User: The target is a type II toxin-antitoxin system RelE/ParE family toxin.

Target sequence: MNGKRITIVETSVFTRRVEKLLNAEEREALVDYLAANPEAGDVMEDLGGIRKVRFAAKGKGKSGGARVIYFYHSDATPLYALTIYAKNEKADLSGDDRKAMRAVVEAIKASWKSRR

Starting nanobody, numbered sequentially along the chain: QVQLVESGGGLVQPGGSLRLSCAASGFTFGDYYMGWYRQAPGKQRELVARFGPFGYTNYADSVKGRFTISGDNAKNTVYLQMNSLKPEDTAVYYCNARKSLLAGGSGEYDYWGQGTQVTVSS

Predicted complex (target, then binder):
């Protein structure tokens, strides 16, 4: 499915981390990959539909690849890139982190539900 | 290294207002859960107000509608606006910061300020 453009909205956390982890070419490739494959990621347990996907960077970036944590509800809404981890970085989440992730998902859903 | 310095405490009459400040250094706003805890004599330290990544905020039920947490990224400062103060708000107020695992990192400690006394009394 490639012939339709999905808007990608970055959180400030994602923006700061992707700058550290990927070079410009790799970042462009990541954005293109997510836009073409918004449902490729596995749905994470108990986070309201947040997904996790691995992305293998080919360039000479700061990392050999990454895991992207994102929310995508439907093709009528943006994909929200929440955070990103290096290939070998642990992606553990605290209870507070899980609450913050659930809260932002509920806010996104409420925002789009009210737009109709 | 994160350092936190509180100010703005004092003596105030019931119904009055105070604004607490926490000057922070060594951190990036938005990567941290940051806010205020308080401890009254003989009680455990309790959360008052906190914000975190993605615009997350959390308030203790006892202060909702009366207290507002905010931040000024340019000054690297967190504020707690306390309105309609009550005697039960009397406590030492502590600024706290903890880096979110959503922002990466490797086992950072909780960082605490020294505390600032708020006394609500006639």
């Amino acid at each position: 499915m490639n012939g339709k453009r999905i808007t990608i909205v970055e959180t400030s956390v994602f923006t700061r981390r992707v700058e550290k982890l990927l070079n410009a070419e790799e970042r462009e490739a990541l954005v293109d990959y997510l836009a073409a494959n918004p449902e490729a990621g596995d749905v994470m347990e108990d986070l309201g539909g947040i997904r996790k996907v691995r992305f293998a960077a080919k360039g000479k970036g700061k990392s050999g690849g990454a895991r992207v944590i994102y929310f995508y509800h439907s093709d009528a809404t943006p994909l929200y890139a929440l955070t990103i981890y290096a290939k070998n970085e642990k992606a553990d989440l605290s209870g507070d982190d899980r609450k913050a992730m659930r809260a932002v998902v509920e806010a996104i859903k409420a925002s789009w539900k009210s737009r109709r | 290294q994160v350092q936190l310095v509180e100010s703005g405490g004092g003596l105030v009459q019931p119904g009055g207002s105070l604004r607490l400040s926490c000057a922070a250094s060594g951190f990036t706003f938005g990567d941290y859960y940051m806010g205020w805890y308080r401890q009254a004599p003989g009680k455990q330290r309790e959360l008052v107000a906190r914000f975190g990544p993605f615009g997350y905020t959390n308030y203790a039920d006892s202060v909702k509608g009366r207290f507002t947490i905010s931040g000024d990224n340019a000054k690297n400062t967190v504020y707690l606006q306390m309105n309609s103060l009550k005697p039960e708000d009397t406590a030492v107020y502590y600024c706290n910061a903890r880096k979110s695992l959503l922002a990466g990192g490797s086992g950072e400690y909780d960082y605490w300020g020294q505390g600032t006394q708020v006394t609500v009394s006639s």

Advisor: All structures and outcomes here are computed predictions, unverified by measurement.

User: Should the binder substitutions aspartate 31 to glutamate and leucine 102 to aspartate go into affinity maturation?

Advisor: No; they are predicted to undermine binding severely, leaving no reliable pose. In the starting binder, Asp31 in CDR1 forms a salt bridge with target Arp16, while Leu102 in CDR3 nestles against target Leu93, Asp97 and Met101. A carboxylate in that partly greasy, already acidic spot is the likelier problem. The starting design remains our reference.

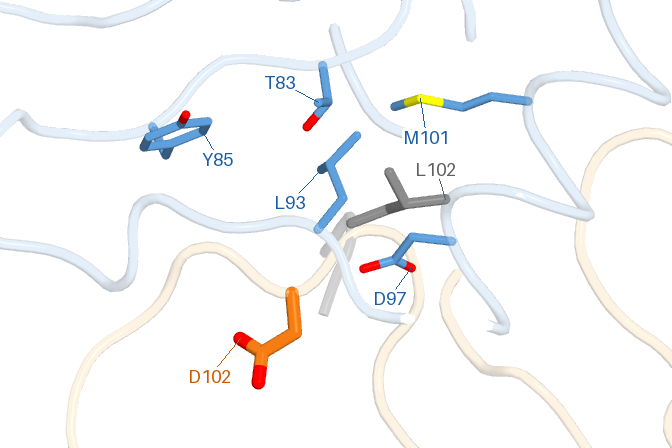
Leucine 102 to aspartate, with the old side chain gray, the new one orange and target residues, including Leu93, Asp97 and Met101, blue. In every panel, a dashed line is a polar contact in that particular model; the text follows the consensus of the predictions, so the two can differ.

User: Would I regret ordering threonine 28 to isoleucine with tyrosine 33 to phenylalanine?

Advisor: No, predicted binding improves, and this CDR1 mutant becomes the reference. Ile28 touches target Arp16, as threonine does. Phe33 keeps the ring against target Asp96, Asp97 and Ala100 but gives up tyrosine's hydrogen bonds to both aspartates. Those bonds may not repay the cost of burying a hydroxyl, though either substitution could supply the gain.

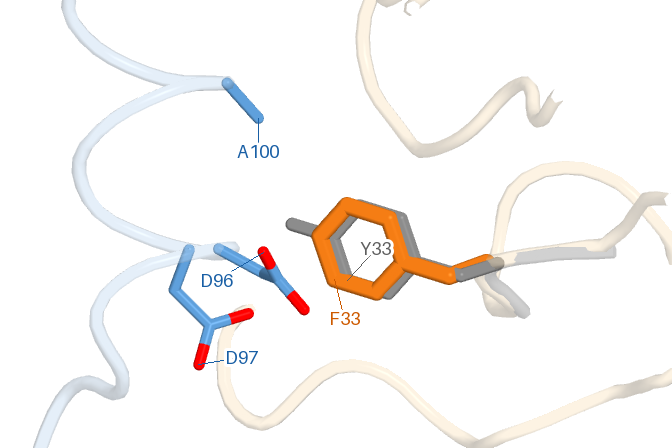
Tyrosine 33 to phenylalanine beside target Asp96, Asp97 and Ala100.

User: With glycine 30 to isoleucine and aspartate 110 to asparagine, would the binder hold on more firmly?

Advisor: No, much less firmly in the prediction. Gly30 only grazes target Val13 and Arp16, whereas Ile30 leans on target Ser12 and Arp16. Binder position 110 makes no lasting contact either way. Elsewhere, the backbone of binder Leu101 loses its hydrogen bond to target Tyr85, suggesting that CDR3 sits less well.

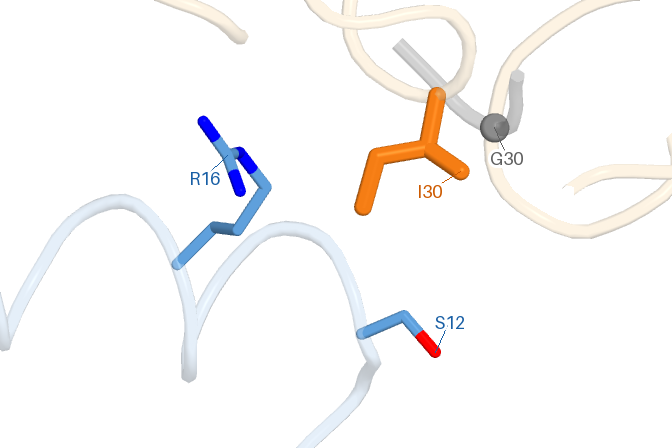
Glycine 30 to isoleucine near target Ser12 and Arp16.

User: Suppose leucine 101 to glycine and alanine 103 to tyrosine enter the reference. What happens to binding?

Advisor: Little change is predicted, so the reference stays. Gly101 loses leucine's contact with target Leu93 but retains the backbone hydrogen bonds to target Tyr85 and Asp97. Tyr103 keeps alanine's backbone bond to target Arg17, lies against target Val13, Arg16 and Arg17, and hydrogen-bonds to that Arg16. Binder Phe54 also reaches target Met101, while binder Ile28 leaves target Arg16. Gains and losses may cancel.

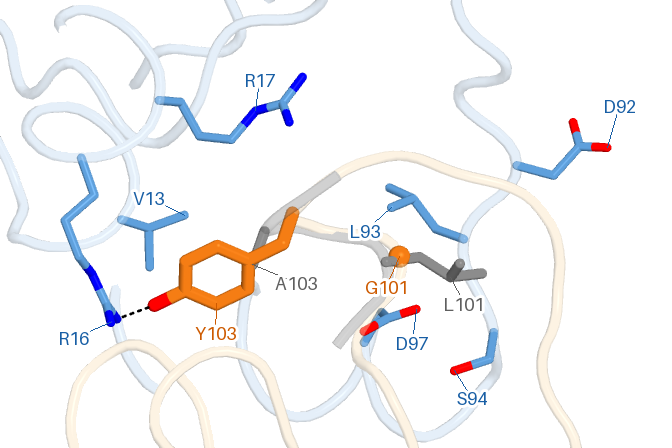
Leucine 101 to glycine and alanine 103 to tyrosine, with target Val13, Arg16, Arg17, Leu93 and Asp97.

User: Does aspartate 31 to arginine with phenylalanine 54 to aspartate reduce the binder's affinity?

Advisor: Yes, predicted affinity falls sharply, and no dependable pose emerges. In the reference, Phe54 in CDR2 covers a largely hydrophobic patch of target Thr11, Val13, Leu82, Ala100 and Val104, a poor home for aspartate. Arg31 would also replace the salt bridge to target Arg16 with two facing positive charges. Both plausibly hurt.

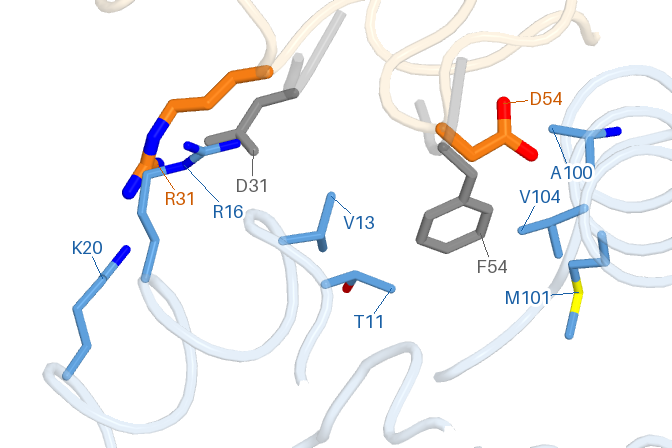
Phenylalanine 54 to aspartate and aspartate 31 to arginine, laid onto the reference pose by target Val13, Arg16, Ala100 and Val104.

User: Should alanine 103 to tyrosine and glutamate 108 to serine go into the maturation round?

Advisor: Optional; predicted binding seems unaffected, and the reference stands. Tyr103 preserves the backbone bond to target Arg17 and adds contact with target Val13 and Arg16, while binder position 108 has no stable partner before or after. Binder Ile28 and Leu101 lose touch with target Arg16 and Leu93, respectively. Again, a tyrosine mutant seems to trade some contacts for others.

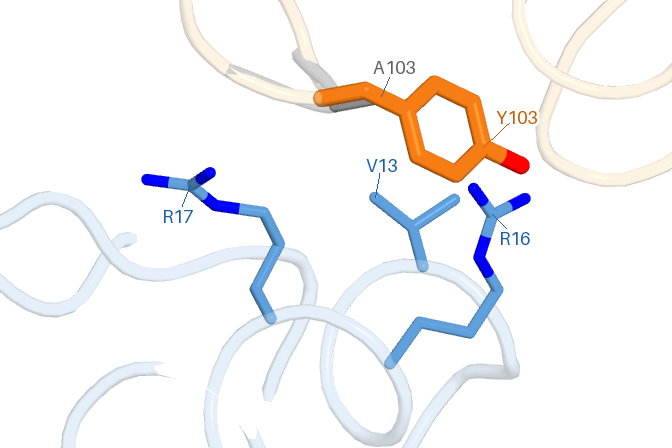
Alanine 103 to tyrosine beside target Val13, Arg16 and Arg17.

User: Is phenylalanine 29 to tyrosine with glycine 30 to valine something I'd regret ordering?

Advisor: Probably; computed binding gets worse. Neither ring at binder position 29 engages the target steadily, and Val30, like glycine, only brushes target Arg16. Binder Ile28 loses its contact with that arginine. The pair may reshape CDR1, since glycine allows backbone angles that branched valine resists.

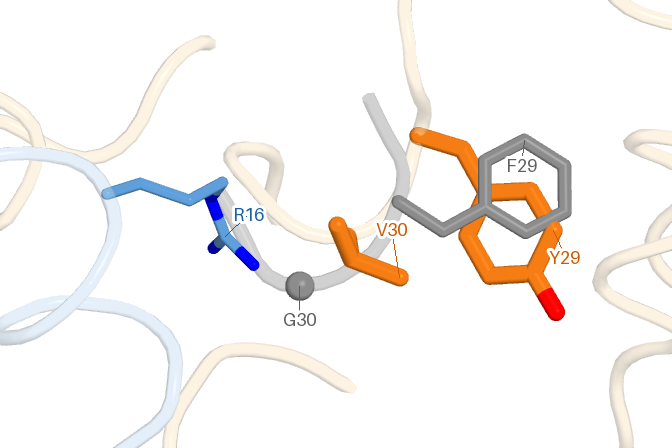
Glycine 30 to valine and phenylalanine 29 to tyrosine near target Arg16.

User: Would alanine 103 to glycine and glycine 104 to serve as a pair?

Advisor: Which residue replaces binder glycine 104?

User: Glycine 104 to serine, with alanine 103 to glycine. Is the grip firmer?

Advisor: No, the predicted grip is far weaker, with no trustworthy pose. In the reference, Ala103 bonds through its backbone to target Arg17, and Gly104 skims target Arg17 and Glu89. Moving the glycine could change the loop's preferred shape.

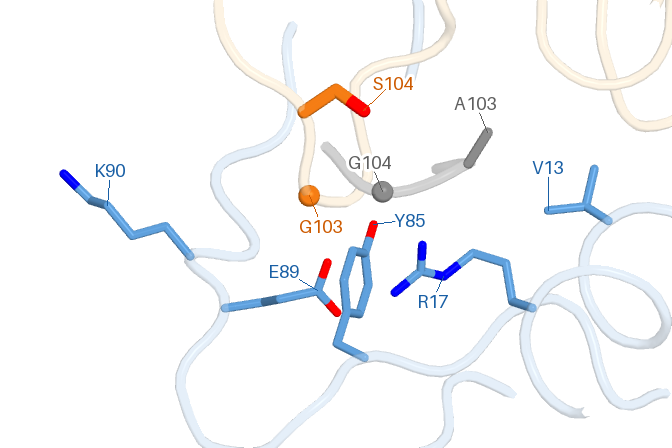
Alanine 103 to glycine and glycine 104 to serine, overlaid on the reference pose near target Arg17 and Glu89.

User: Suppose I introduce isoleucine 28 to threonine and alanine 103 to aspartate. How does binding respond?

Advisor: It is expected to weaken greatly. Thr28 lacks isoleucine's contact with target Arg16. Asp103 loses the backbone bond to target Arg17 and hovers by target Glu89 and Lys90. New backbone bonds link binder Gly30 to target Arg16 and binder Gly104 to target Lys90, while binder Leu102 exchanges packing against target Asp97 for Thr83. This suggests a less favorable seating of CDR3.

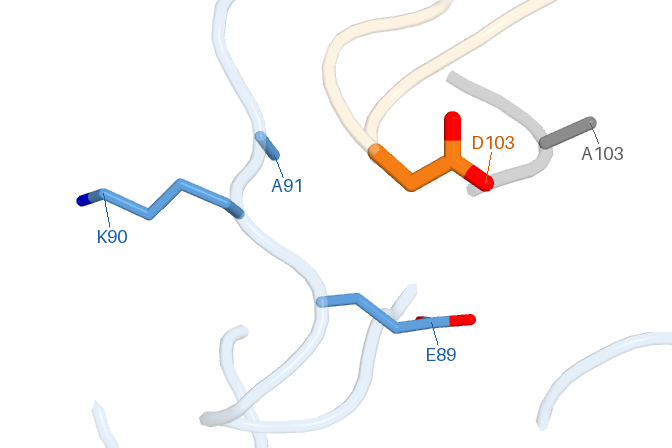
Alanine 103 to aspartate near target Glu89, Lys90 and Ala91, with the old binder laid onto the new pose.

User: Does isoleucine 28 to glycine with phenylalanine 29 to tryptophan lower affinity?

Advisor: Yes, modelled affinity drops steeply. Gly28 gives up the contact with target Arg16, and Trp29, like phenylalanine, finds no steady partner. One lost contact hardly explains so large a fall; extra flexibility beside a bulkier ring might unsettle CDR1.

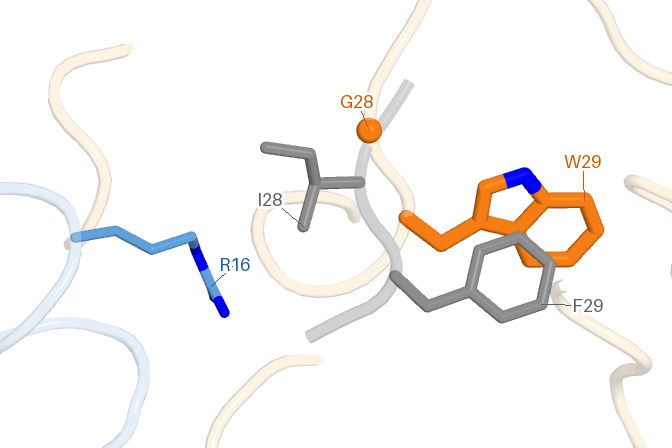
Isoleucine 28 to glycine and phenylalanine 29 to tryptophan, with target Arg16.

User: Do proline 53 to arginine and leucine 101 to phenylalanine belong in affinity maturation?

Advisor: No; predicted binding suffers badly, and the binder has no convincing placement. The reference's Pro53 lightly touches target Val13 and Ala100 and may help position binder Phe54. Its Leu101 rests on target Leu93, with backbone bonds to target Tyr85 and Asp97. A long charged chain or a rigid ring could disturb these respective arrangements.

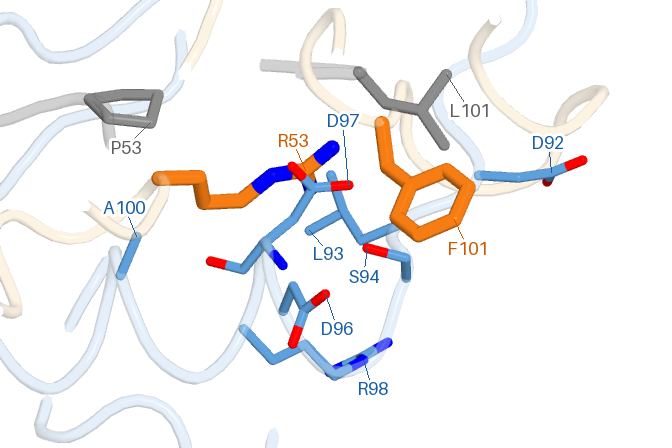
Leucine 101 to phenylalanine and proline 53 to arginine, placed on the reference pose by target Leu93, Asp97 and Ala100.

User: Would I regret a mutant with leucine 102 to isoleucine and alanine 103 to glutamate?

Advisor: Probably; predicted binding is far worse. Both positions keep their backbone bonds, but Ile102 packs against target Thr83 in place of Leu93. Glu103 meets target Val13 and forms a salt bridge with target Arg16, which loses its contacts with binder Asp31 and Ile28. Binder Leu101 also leaves target Leu93, although binder Gly105 gains a backbone bond to target Glu89. The new salt bridge may merely displace the old.

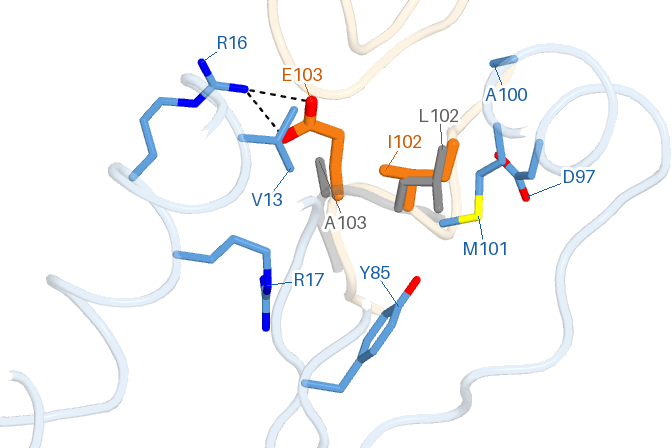
Leucine 102 to isoleucine and alanine 103 to glutamate among target Val13, Arg16, Arg17, Asp97 and Met101.

User: Given alanine 103 to asparagine and glycine 104 to tyrosine, would the binder hold more tightly?

Advisor: No, far more loosely by prediction, with no clear pose to inspect. The backbone bond from binder Ala103 to target Arg17 survives in tyrosine mutants, so size at 103 seems an unlikely cause. Both mutants replacing binder Gly104 fare badly, hinting that the loop needs glycine there despite its slight target contact.

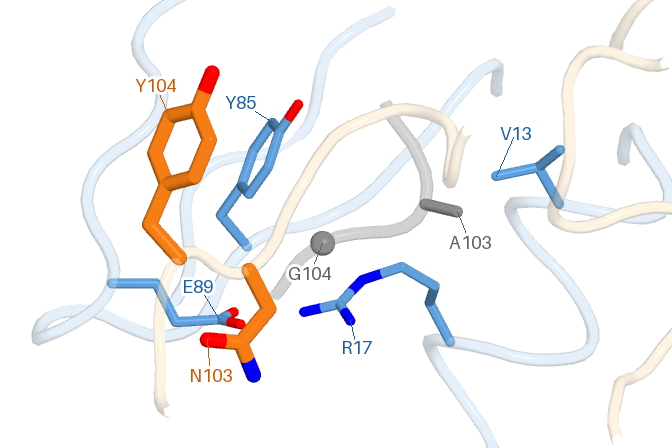
Glycine 104 to tyrosine and alanine 103 to asparagine, laid onto the reference pose near target Arg17, Tyr85 and Glu89.

User: Suppose phenylalanine 54 to alanine accompanies alanine 103 to tyrosine. What happens?

Advisor: Binding is predicted to weaken drastically, and the pose becomes uncertain. Binder Tyr103 is tolerated in other mutants, so suspicion falls on Ala54. Its methyl group cannot cover the patch around target Val13, Leu82 and Val104 as the ring does.

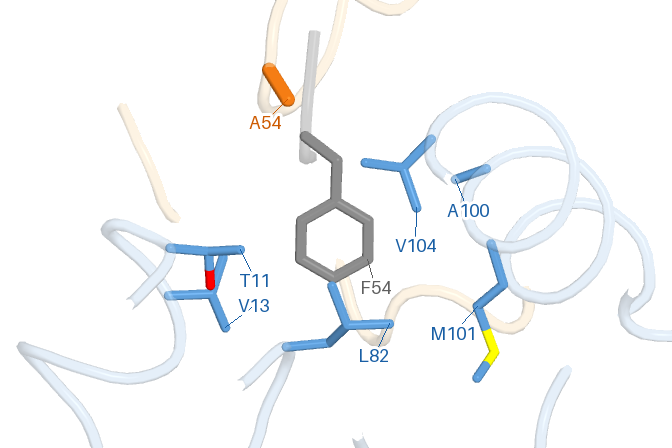
Phenylalanine 54 to alanine, overlaid on the reference pose by target Val13, Leu82, Ala100 and Val104.

User: Does leucine 102 to phenylalanine with glutamate 108 to aspartate reduce affinity?

Advisor: Yes, computed affinity decreases greatly, without a credible pose. The reference's Glu108 has no lasting target contact, whereas its Leu102 fits among target Leu93, Asp97 and Met101 and bonds through its backbone to target Thr83. A wider, flatter side chain may suit that space poorly.

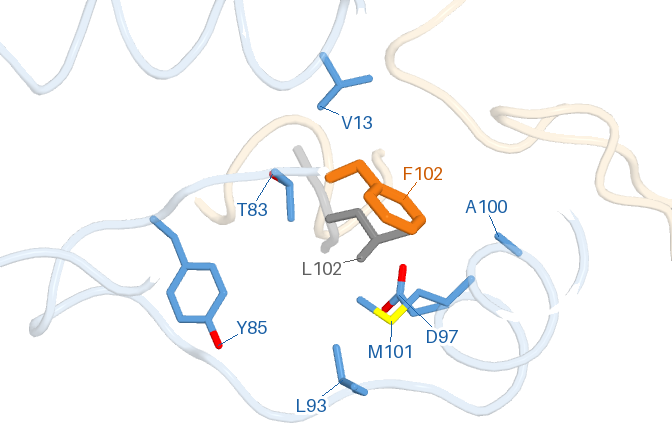
Leucine 102 to phenylalanine among target Thr83, Leu93, Asp97 and Met101.

User: Should aspartate 31 to glutamate and leucine 101 to glycine go into the maturation round?

Advisor: Yes; they are predicted to boost binding, and this mutant becomes the reference. The longer Glu31 keeps the salt bridge to target Arg16 and now also lies against that residue. Gly101 sheds the contact with target Leu93 but preserves the backbone bonds to target Tyr85 and Asp97. Better reach and a freer loop could both contribute; neither substitution appears alone.

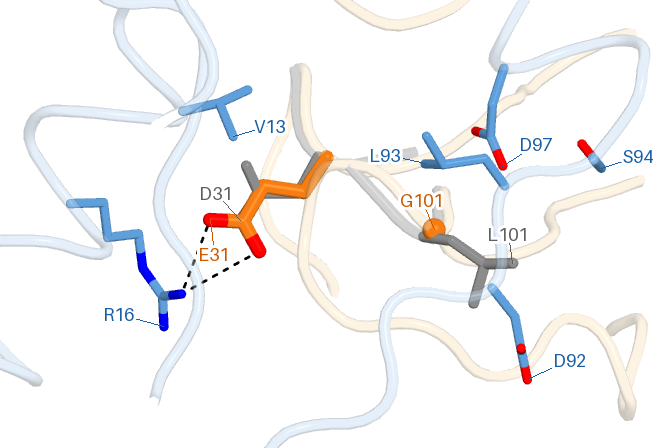
Leucine 101 to glycine and aspartate 31 to glutamate, with target Arg16, Leu93 and Asp97.

User: Would I regret adding glycine 30 to valine and leucine 102 to phenylalanine to that reference?

Advisor: Probably; modelled binding gets much worse. Val30 contacts target Ser12, where glycine only grazes target Val13. Phe102 retains leucine's contacts and adds packing against target Thr83, and binder Arg50 gains packing against target Asp96. These contacts don't explain the loss, though each substitution also appears in another poorly faring mutant.

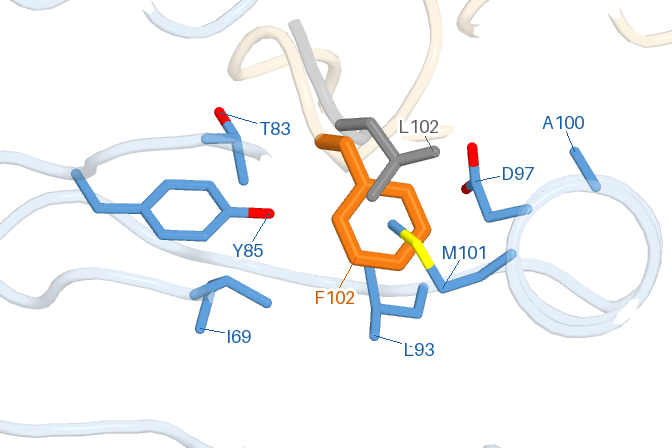
Leucine 102 to phenylalanine, with target Ile69, Thr83, Leu93, Asp97 and Met101.

User: Which design is best overall, and what does this target want?

Advisor: The best carries threonine 28 to isoleucine, aspartate 31 to glutamate, tyrosine 33 to phenylalanine and leucine 101 to glycine. It is predicted to bind far better than the start, with a confidently modelled interface.

Its sequence is: QVQLVESGGGLVQPGGSLRLSCAASGFIFGEYFMGWYRQAPGKQRELVARFGPFGYTNYADSVKGRFTISGDNAKNTVYLQMNSLKPEDTAVYYCNARKSGLAGGSGEYDYWGQGTQVTVSS

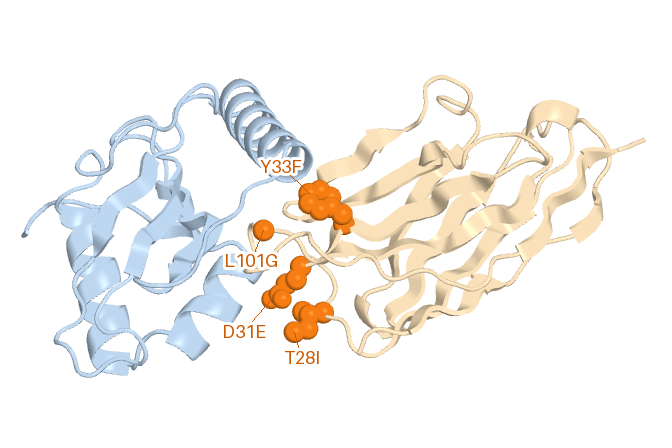
The final complex, with the target pale blue, the binder pale orange and side chains differing from the start as orange spheres.

The predictions favor hydrophobic anchors on the binder: Phe54 on the patch around target Val13, Leu82 and Val104, Leu102 against target Leu93 and Met101, and the rings of Phe33 and Tyr56 by target Ala100. Complementary polar groups surround them. Binder Glu31 pairs with target Arg16, which binder Ile28 also touches; binder Arg50 and Arg98 pair with target Asp96; and binder Ser100 hydrogen-bonds to target Asp97. Binder residues 101 to 103 use their backbone to hold target Tyr85, Asp97, Thr83 and Arg17, with glycine sufficing at 101 and alanine at 103.

Although paired substitutions leave individual blame uncertain, the predictions favor keeping binder Gly30 and Gly104, and avoiding small or charged residues at 54, acidic ones at 103, larger rings at 29, and aspartate, isoleucine or phenylalanine at 102.